Biochemist: Our target is the delta subunit of mitochondrial ATP synthase from Neurospora crassa, and our binder is an antibody Fv.

The target sequence is: AEAVADKIKLSLSLPHQAIYKSQDVVQVNIPAVSGEMGVLANHVPSIEQLKPGLVEVIEESGSNKQYFLSGGFAVVQPGSKLSINAVEGYALEDFSAEAVRAQIAEAQKIVSGGGSQQDIAEAQVELEVLESLQAVLK

The starting Fv is: VH: QVQLVQSGAEVKKPGASVKVSCKASGYGFLVGDMHWVRQAPGQGLEWMGRIFILADITKYAPRLQDRVTMTRDTSTSTVYMELSSLRSEDTAVYYCARLGLKGKNYWGQGTTVTVSS VL: DVVMTQSPLSLPVTLGQPASISCKSSQSLLDFNGINLLNWFQQRPGQSPRRLIYWGSNRASGVPDRFSGSGSGTDFTLKISRVEAEDVGVYYCMQELKLHYTFGQGTRLEIK

Structure prediction before any mutation:
């Protein structure tokens, strides 16, 4: 028997490539601004802005794929369809915790250095992205 | 090992633009800054600016900010520096570099840009 | 802008003798943690620069122990205890306290 209602059709797109193209998956966890969400089949329709953070895709195989997105939006549509359009996205395994710690220290230097309001504001954005990444690395 | 490979030498006329590429291989492209530093013939090093690659945030030297643009293409692990409205004093070797990492530093091989009529 | 001033600008040295290069900044390079955000770079003829010293006194990986950095705040010194032929080149200090990074003018080291 076909169990279409127990899967989500995921489309996960970057500006220049698709990571998933309307592919059946079991669950997708997203870092919505409204709060962390798990999206399963038959989830109510919604539109969510994403903060920098982890998108977790649980595939039919049982594989758990983790992607860090620097922002974007997610649309849950009727018919168990989920579309995620990210500004940028990367496999979590591409990051080094040591490198992230070093870069956090660099951004903190800028914040502490007393530069222009624009310099400080930009460094705070850098810190937010890096700290979100650090929180999801083990 | 991290390696930075830059595009080849350019000869340009005054008023033109040049776009130099810097392709990274090895670990850590996304996390960190890419800096650009130039050196006119017989002169010292001049910091031009940097790009924070992960979030596409740039800072340029005030002297150049009207004419320089730094971009990146994360799918090809490449950073670009474009300098517009070229003048003869822009003749220099242009380096990309990963600076700011404690003890570690990686520099490209340099790209010679010659601006002449 | 933080202005970095090196002296001397030209430094002829006899092989095997010590060398010393001064770098002064227009403002203190100490950050809130008491770390001096001052680097020394070496550029050999025809090559890209390489970092010798970071944070005023820490030797970068692979740099021979004949190189040492000292100083704090606004006054910094790079020393080479025994100059070798391979040390010929131009040496630059660079501040990294403010994101508009700035270099000294460079000191050209030559063997007499």
């Amino acid at each position: 028997a076909e169990a279409v209602a127990d899967k989500i059709k995921l489309s996960l797109s970057l500006p220049h490539q698709a990571i998933y193209k309307s592919q059946d998956v079991v669950q997708v966890n997203i870092p919505a601004v409204s709060g962390e969400m798990g999206v399963l089949a038959n989830h109510v329709p919604s539109i969510e802005q994403l903060k920098p953070g982890l998108v977790e895709v649980i595939e039919e195989s049982g594989s758990n794929k983790q992607y860090f997105l620097s922002g974007g939006f997610a649309v849950v549509q009727p018919g168990s369809k989920l579309s995620i359009n990210a500004v940028e996205g990367y496999a979590l395994e591409d990051f080094s915790a040591e490198a992230v710690r070093a870069q956090i220290a660099e951004a903190q230097k800028i914040v502490s250095g007393g530069g222009s309001q624009q310099d400080i504001a930009e460094a705070q954005v850098e810190l937010e992205v890096l700290e979100s990444l650090q929180a999801v690395l083990k | 090992q991290v390696q930075l490979v830059q595009s080849g030498a350019e000869v340009k006329k005054p008023g033109a633009s040049v776009k130099v590429s810097c392709k990274a291989s090895g670990y850590g492209f996304l996390v960190g800054d890419m800096h650009w530093v130039r050196q006119a013939p017989g002169q010292g090093l001049e910091w031009m600016g940097r790009i924070f690659i992960l979030a596409d945030i740039t800072k340029y030297a005030p002297r150049l900010q009207d004419r320089v643009t730094m971009t990146r293409d994360t799918s090809t692990s490449t950073v670009y520096m474009e300098l517009s409205s070229l003048r003869s004093e822009d003749t220099a070797v242009y380096y990309c570099a990963r600076l700011g990492l404690k003890g570690k530093n990686y520099w490209g091989q340099g790209t010679t840009v010659t601006v002449s009529s | 802008d933080v202005v970095m001033t090196q002296s001397p600008l030209s430094l002829p040295v006899t092989l095997g003798q010590p060398a010393s290069i001064s770098c002064k900044s227009s403002q203190s390079l100490l950050d809130f943690n008491g770390i001096n955000l001052l680097n020394w770079f070496q550029q050999r003829p025809g090559q890209s620069p390489r970092r010798l010293i970071y944070w005023g006194s820490n030797r970068a990986s692979g740099v021979p122990d004949r190189f040492s950095g000292s100083g704090s705040g606004t006054d910094f010194t790079l020393k080479i205890s025994r100059v070798e032929a391979e040390d010929v080149g131009v040496y630059y200090c660079m501040q990294e306290l403010k994101l508009h990074y700035t270099f000294g003018q460079g000191t050209r080291l030559e063997i007499k």

Where is the site?

Structural biologist: On a largely helical surface mixing charged and hydrophobic residues. Every structure and binding effect here is computed, not measured. Numbering is sequential along each chain; H: and L: mark the antibody's heavy and light chains, and target residues have no prefix. The parent is the best design so far.

Biochemist: What comes of tyrosine in place of H:Asp33, histidine in place of H:Thr58, arginine in place of H:Lys59 and glutamine in place of L:Phe32?

Structural biologist: Predicted affinity is about the same, so the parent stays. H:Tyr33 swaps a like-charge encounter with Glu126 for a hydrogen bond, and H:Arg59 adds a salt bridge to Glu122, which H:His58 only grazes. Losses may offset this: L:Gln32 withdraws from Ser112, and the salt bridge from L:Glu96 to Lys109 breaks.

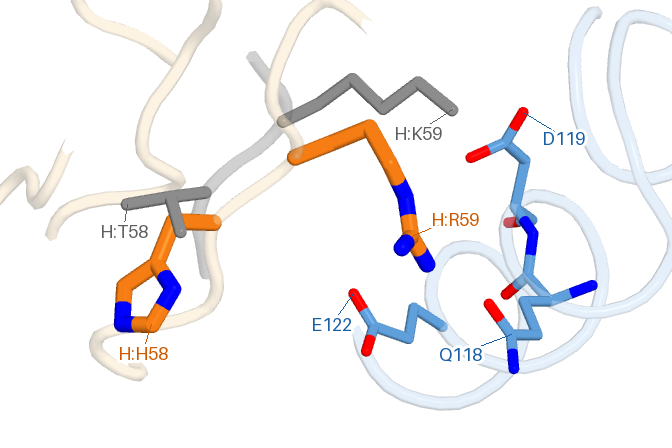
Arginine in place of H:Lys59 and histidine in place of H:Thr58, old side chains gray and new orange, with target Gln118, Asp119 and Glu122 blue. Each close-up shows one of several predicted models, with close polar atoms joined by dashes; the description keeps to bonds found in a majority of the models.

Biochemist: And methionine in place of H:Leu30, arginine in place of H:Asp33, threonine in place of H:Arg50 and asparagine in place of H:Phe52?

Structural biologist: This mutant's predicted affinity is probably lower. H:Met30 keeps leucine's contacts, but H:Arg33 drops the hydrogen bond to Gln103. H:Asn52 hydrogen-bonds to Glu126, perhaps poor compensation for losing H:Arg50's salt bridge there and the ring's packing against Gln103, Glu126 and Leu130.

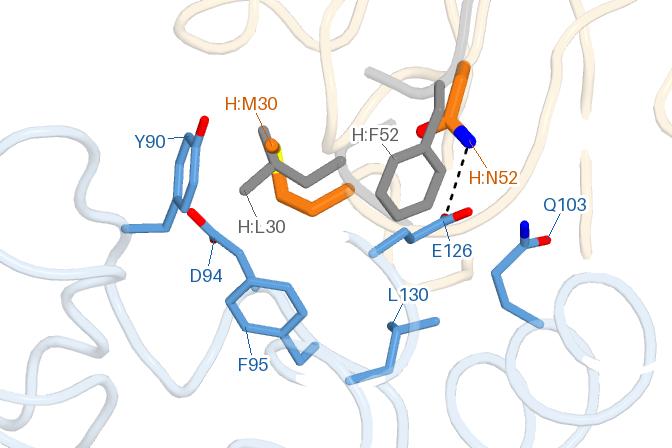
Methionine in place of H:Leu30 and asparagine in place of H:Phe52, with Tyr90, Phe95 and Glu126.

Biochemist: What about tyrosine in place of H:Leu101?

Structural biologist: Predicted affinity is higher, and this becomes the parent. The leucine, in CDR-H3, only brushes Ala102 and Glu106. Tyrosine rests against both and Ala105, with a backbone hydrogen bond to Glu106, so a closer fit to this helix plausibly helps.

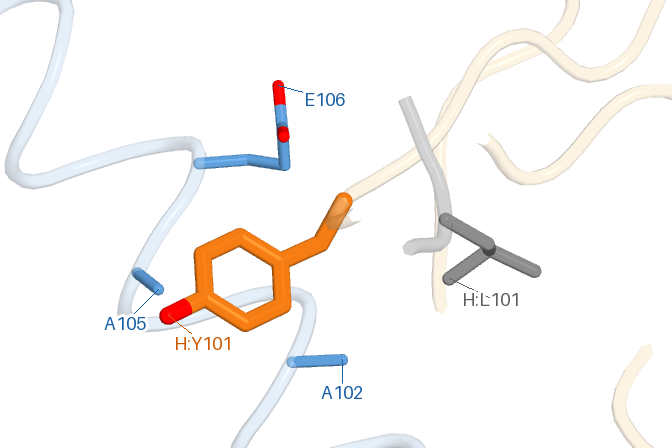
Tyrosine in place of H:Leu101, with Ala102, Ala105 and Glu106.

Biochemist: And isoleucine in place of H:Leu30, threonine in place of H:Val31, leucine in place of H:Ala55 and phenylalanine in place of H:Lys102?

Structural biologist: Together they give higher predicted affinity, and all are carried forward. H:Leu55 covers Val129, which alanine hardly reaches, and H:Phe102 meets Ala102 and Ala105, whereas lysine has no stable partner. H:Ile30 keeps Tyr90 and Phe95, while H:Thr31 touches less than valine. Added hydrophobic burial may explain the gain, but no single replacement can be credited.

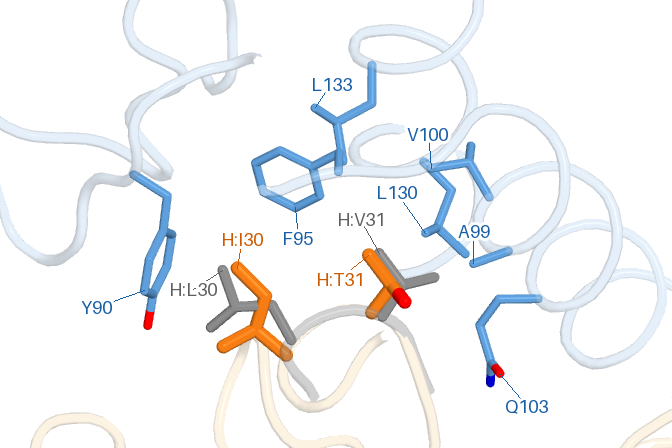
Threonine in place of H:Val31 and isoleucine in place of H:Leu30, with Tyr90, Phe95 and Ala99.

Biochemist: How does histidine in place of H:Asp33 fare?

Structural biologist: Predicted affinity hardly moves. Histidine keeps the hydrogen bond to Gln103 and removes a negative charge near Glu126, while H:Arg50 switches its salt bridge from Glu126 to Glu106.

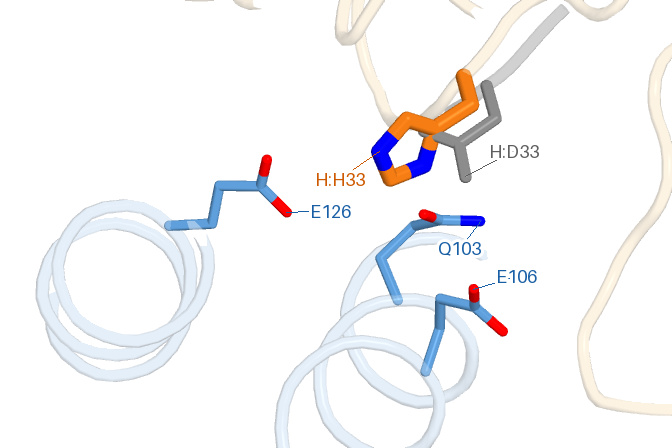
Histidine in place of H:Asp33, with Gln103, Glu106 and Glu126.

Biochemist: What if leucine returns in place of H:Ile30?

Structural biologist: The mutant roughly matches the parent in predicted affinity. Either isomer lies against Tyr90 and Phe95, suggesting that this CDR-H1 replacement contributes little to the earlier gain. Isoleucine stays.

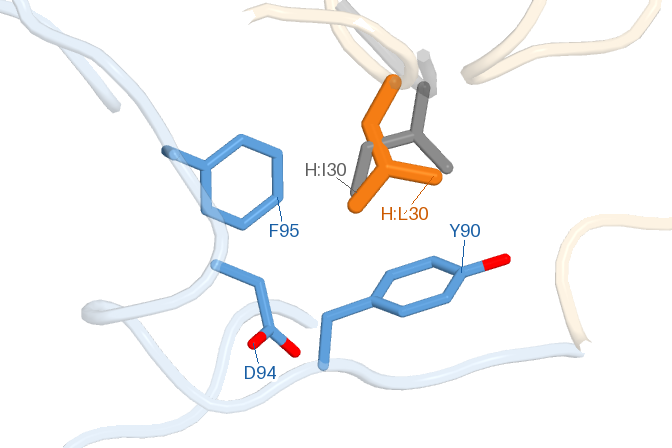
Leucine in place of H:Ile30, with Tyr90, Asp94 and Phe95.

Biochemist: And tyrosine in place of H:Gly32, alanine in place of H:Leu55, leucine in place of H:Tyr101 and arginine in place of L:Lys98?

Structural biologist: Predicted affinity is slightly lower. H:Ala55 loses Val129 and H:Leu101 loses Lys109, although H:Tyr32 settles on Ala99 and Gln103, and L:Arg98 adds a hydrogen bond to the Gly114 backbone. The antibody also shifts on the target, obscuring the cause.

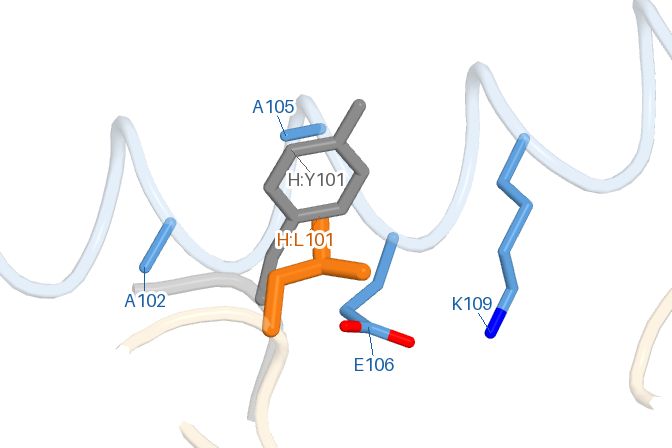
Leucine in place of H:Tyr101, with Ala105, Glu106 and Lys109.

Biochemist: What does histidine in place of L:Leu97 do?

Structural biologist: It makes predicted affinity far lower. This CDR-L3 residue scarcely meets the target in either form, so its own contacts do not explain that. Elsewhere, H:Ile57 loses packing with Glu122, H:Lys59 loses packing with Asp119, and H:Tyr101 loses its backbone hydrogen bond to Glu106, suggesting an indirect effect.

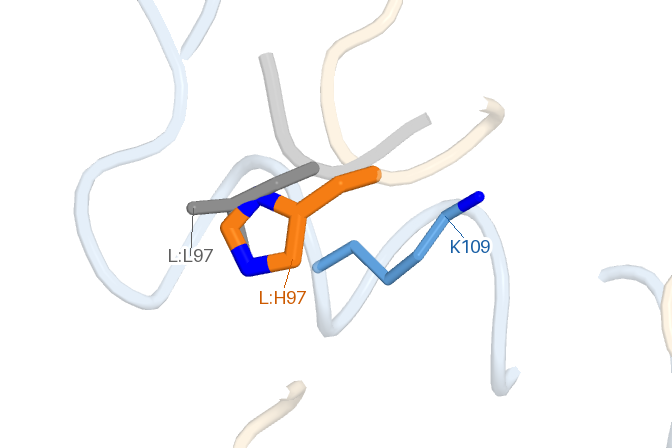
Histidine in place of L:Leu97, with Lys109.

Biochemist: And tyrosine in place of H:Phe52?

Structural biologist: Predicted affinity is essentially unchanged. This CDR-H2 ring keeps Glu126 but trades Gln103 and Leu130 for Ala123. H:Arg50 loses its salt bridge to Glu126, possibly balanced by a new one from H:Lys104 to Glu106.

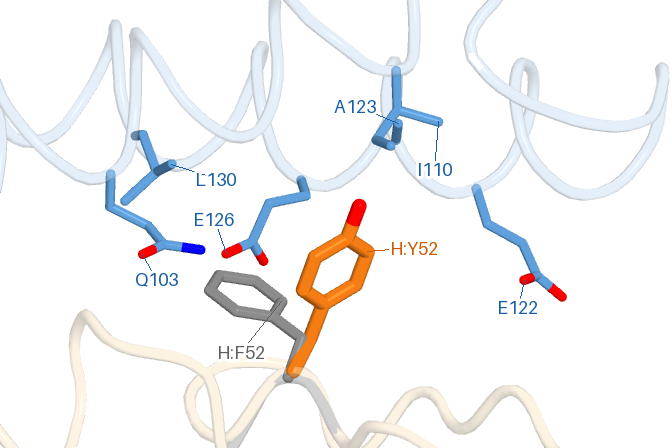
Tyrosine in place of H:Phe52, with Gln103, Ala123, Glu126 and Leu130.

Biochemist: What about leucine in place of H:Phe52?

Structural biologist: Again, predicted affinity is level with the parent's. Leucine retains only the Glu126 contact, so an aromatic ring seems dispensable here. Phenylalanine stays.

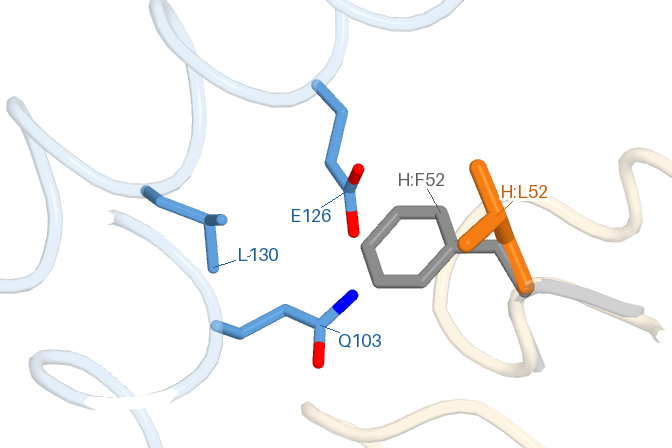
Leucine in place of H:Phe52, with Gln103, Glu126 and Leu130.

Biochemist: And leucine in place of H:Tyr101, on its own?

Structural biologist: There is little change in predicted affinity. Leucine now reproduces tyrosine's contacts with Ala105, Glu106 and Lys109, backbone hydrogen bond included, though H:Phe102 loses its packing. Tyrosine stays, but its earlier advantage apparently depends on the surrounding sequence.

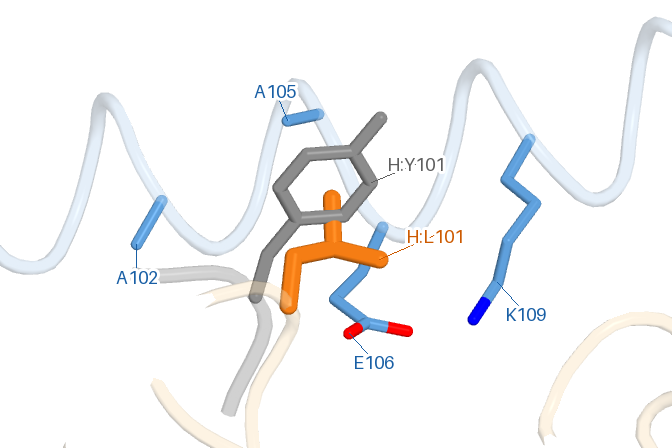
Leucine in place of H:Tyr101, with Ala102, Ala105, Glu106 and Lys109.

Biochemist: How about valine in place of H:Leu54?

Structural biologist: Predicted affinity comes out lower. Valine keeps Tyr90 and Phe95, even adding a backbone hydrogen bond to Tyr90, but loses Phe68, and H:Tyr101 lets go of Glu106. Leucine's longer reach from CDR-H2 may suit this aromatic patch better.

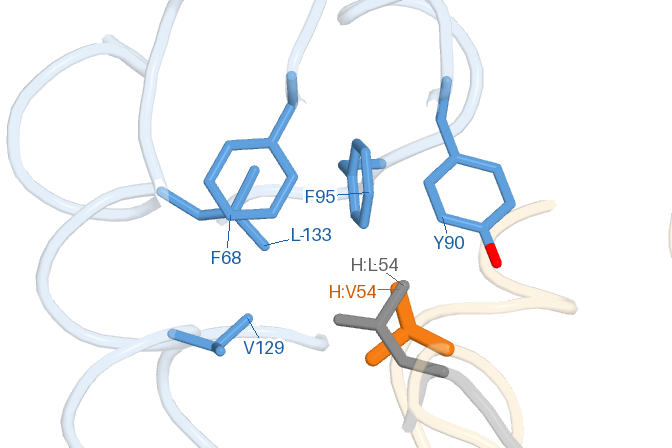
Valine in place of H:Leu54, with Phe68, Tyr90 and Phe95.

Biochemist: And asparagine in place of H:Tyr27?

Structural biologist: Predicted affinity holds about steady. Tyrosine leans on Ser96, while asparagine finds no lasting partner, so that CDR-H1 contact appears to matter little.

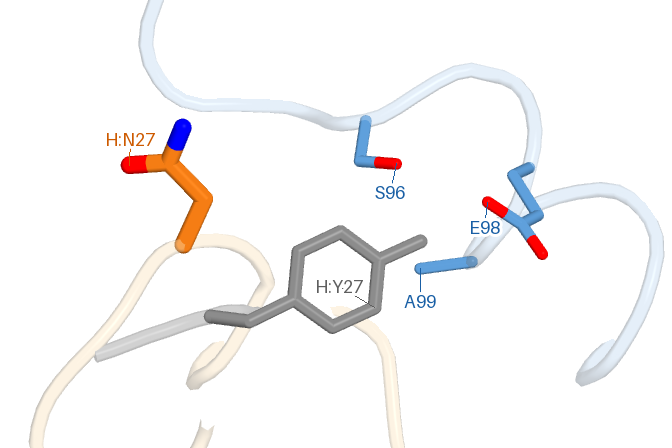
Asparagine in place of H:Tyr27, with Ser96, Glu98 and Ala99.

Biochemist: What happens with glutamine in place of L:Leu97?

Structural biologist: Mutant and parent have similar predicted affinity. Glutamine, like leucine, merely skims Gly114. New CDR-H1 contacts with Asp94 and Ala99 may offset losses that include the salt bridge from H:Arg72 to Glu88.

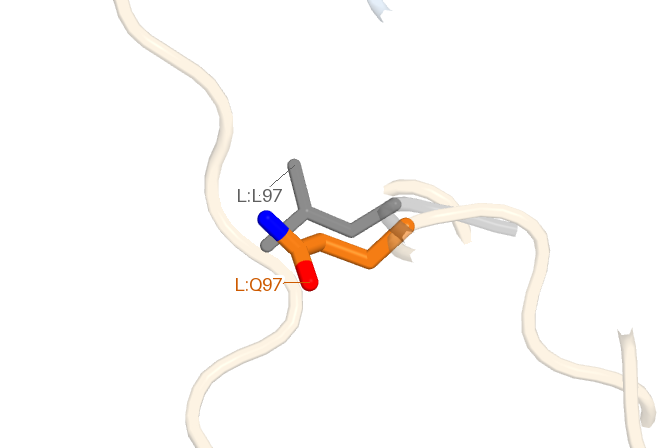
Glutamine in place of L:Leu97, with no target residue near enough to draw.

Biochemist: And threonine in place of L:Leu97?

Structural biologist: Predicted affinity is higher, making this the parent. Threonine itself only grazes Lys109 and Gly114. Its neighbours rearrange: L:Lys98 gains Gly115 and L:Leu99 gains Asp119, while L:Glu96 gives up its salt bridge to Lys109 and L:Lys98 its hydrogen bond to Gly113. A small, branched residue may position the loop better than leucine, glutamine or histidine does.

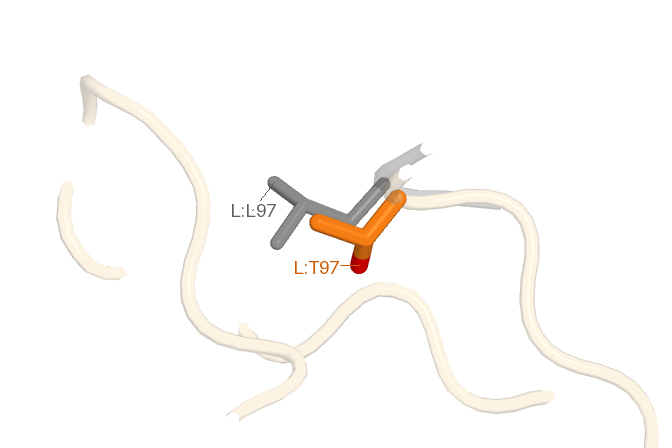
Threonine in place of L:Leu97, with no target residue near enough to draw.

Biochemist: What about tyrosine in place of L:Phe32?

Structural biologist: Predicted affinity is much the same, so the parent stays. Both rings sit against Gln108, Lys109 and Ser112. The added hydroxyl hydrogen-bonds to Gln108, perhaps merely replacing a bond to water.

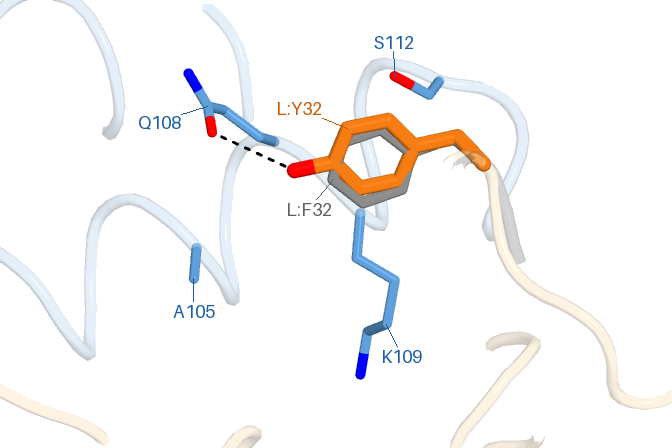
Tyrosine in place of L:Phe32, with Gln108, Lys109 and Ser112.

Biochemist: Which design is best overall?

Structural biologist: The one carrying H:Ile30, H:Thr31, H:Leu55, H:Tyr101, H:Phe102 and L:Thr97. Its predicted affinity is far higher than the starting design's, with moderate confidence in the modelled interface.

Its sequence is: VH: QVQLVQSGAEVKKPGASVKVSCKASGYGFITGDMHWVRQAPGQGLEWMGRIFILLDITKYAPRLQDRVTMTRDTSTSTVYMELSSLRSEDTAVYYCARLGYFGKNYWGQGTTVTVSS VL: DVVMTQSPLSLPVTLGQPASISCKSSQSLLDFNGINLLNWFQQRPGQSPRRLIYWGSNRASGVPDRFSGSGSGTDFTLKISRVEAEDVGVYYCMQETKLHYTFGQGTRLEIK

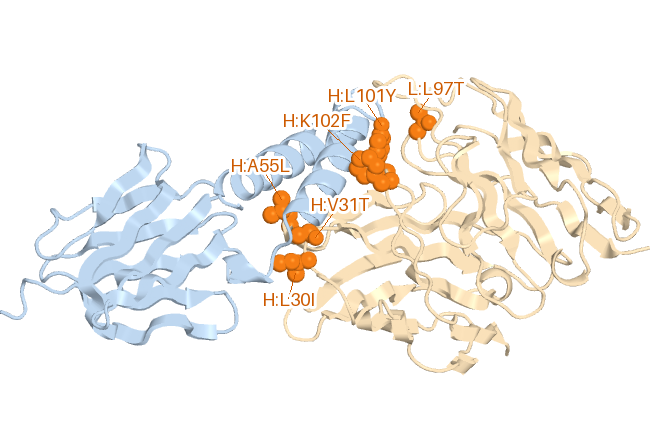
The final complex, target pale blue and binder pale orange, with side chains that differ from the start as orange spheres.

Biochemist: So what does this target want from a binder?

Structural biologist: The predictions favor aliphatic side chains at H:30 and H:54 against Tyr90 and Phe95, and at H:55 against Val129, plus large, mostly hydrophobic ones at H:101 and H:102 along the helix around Ala105. An aromatic ring at L:32 covers Lys109 and Ser112. Positive charges at H:Arg50, H:Lys59 and H:Arg72 meet Glu126, Asp119 and Glu88 respectively, though none is varied alone. Extra hydrogen bonds do not reliably help.

They also favor threonine at L:97, despite its slight contact with the target. They argue against histidine there, against shortening H:Leu54 to valine and, less surely, against a combination that removes both H:Arg50 and H:Phe52.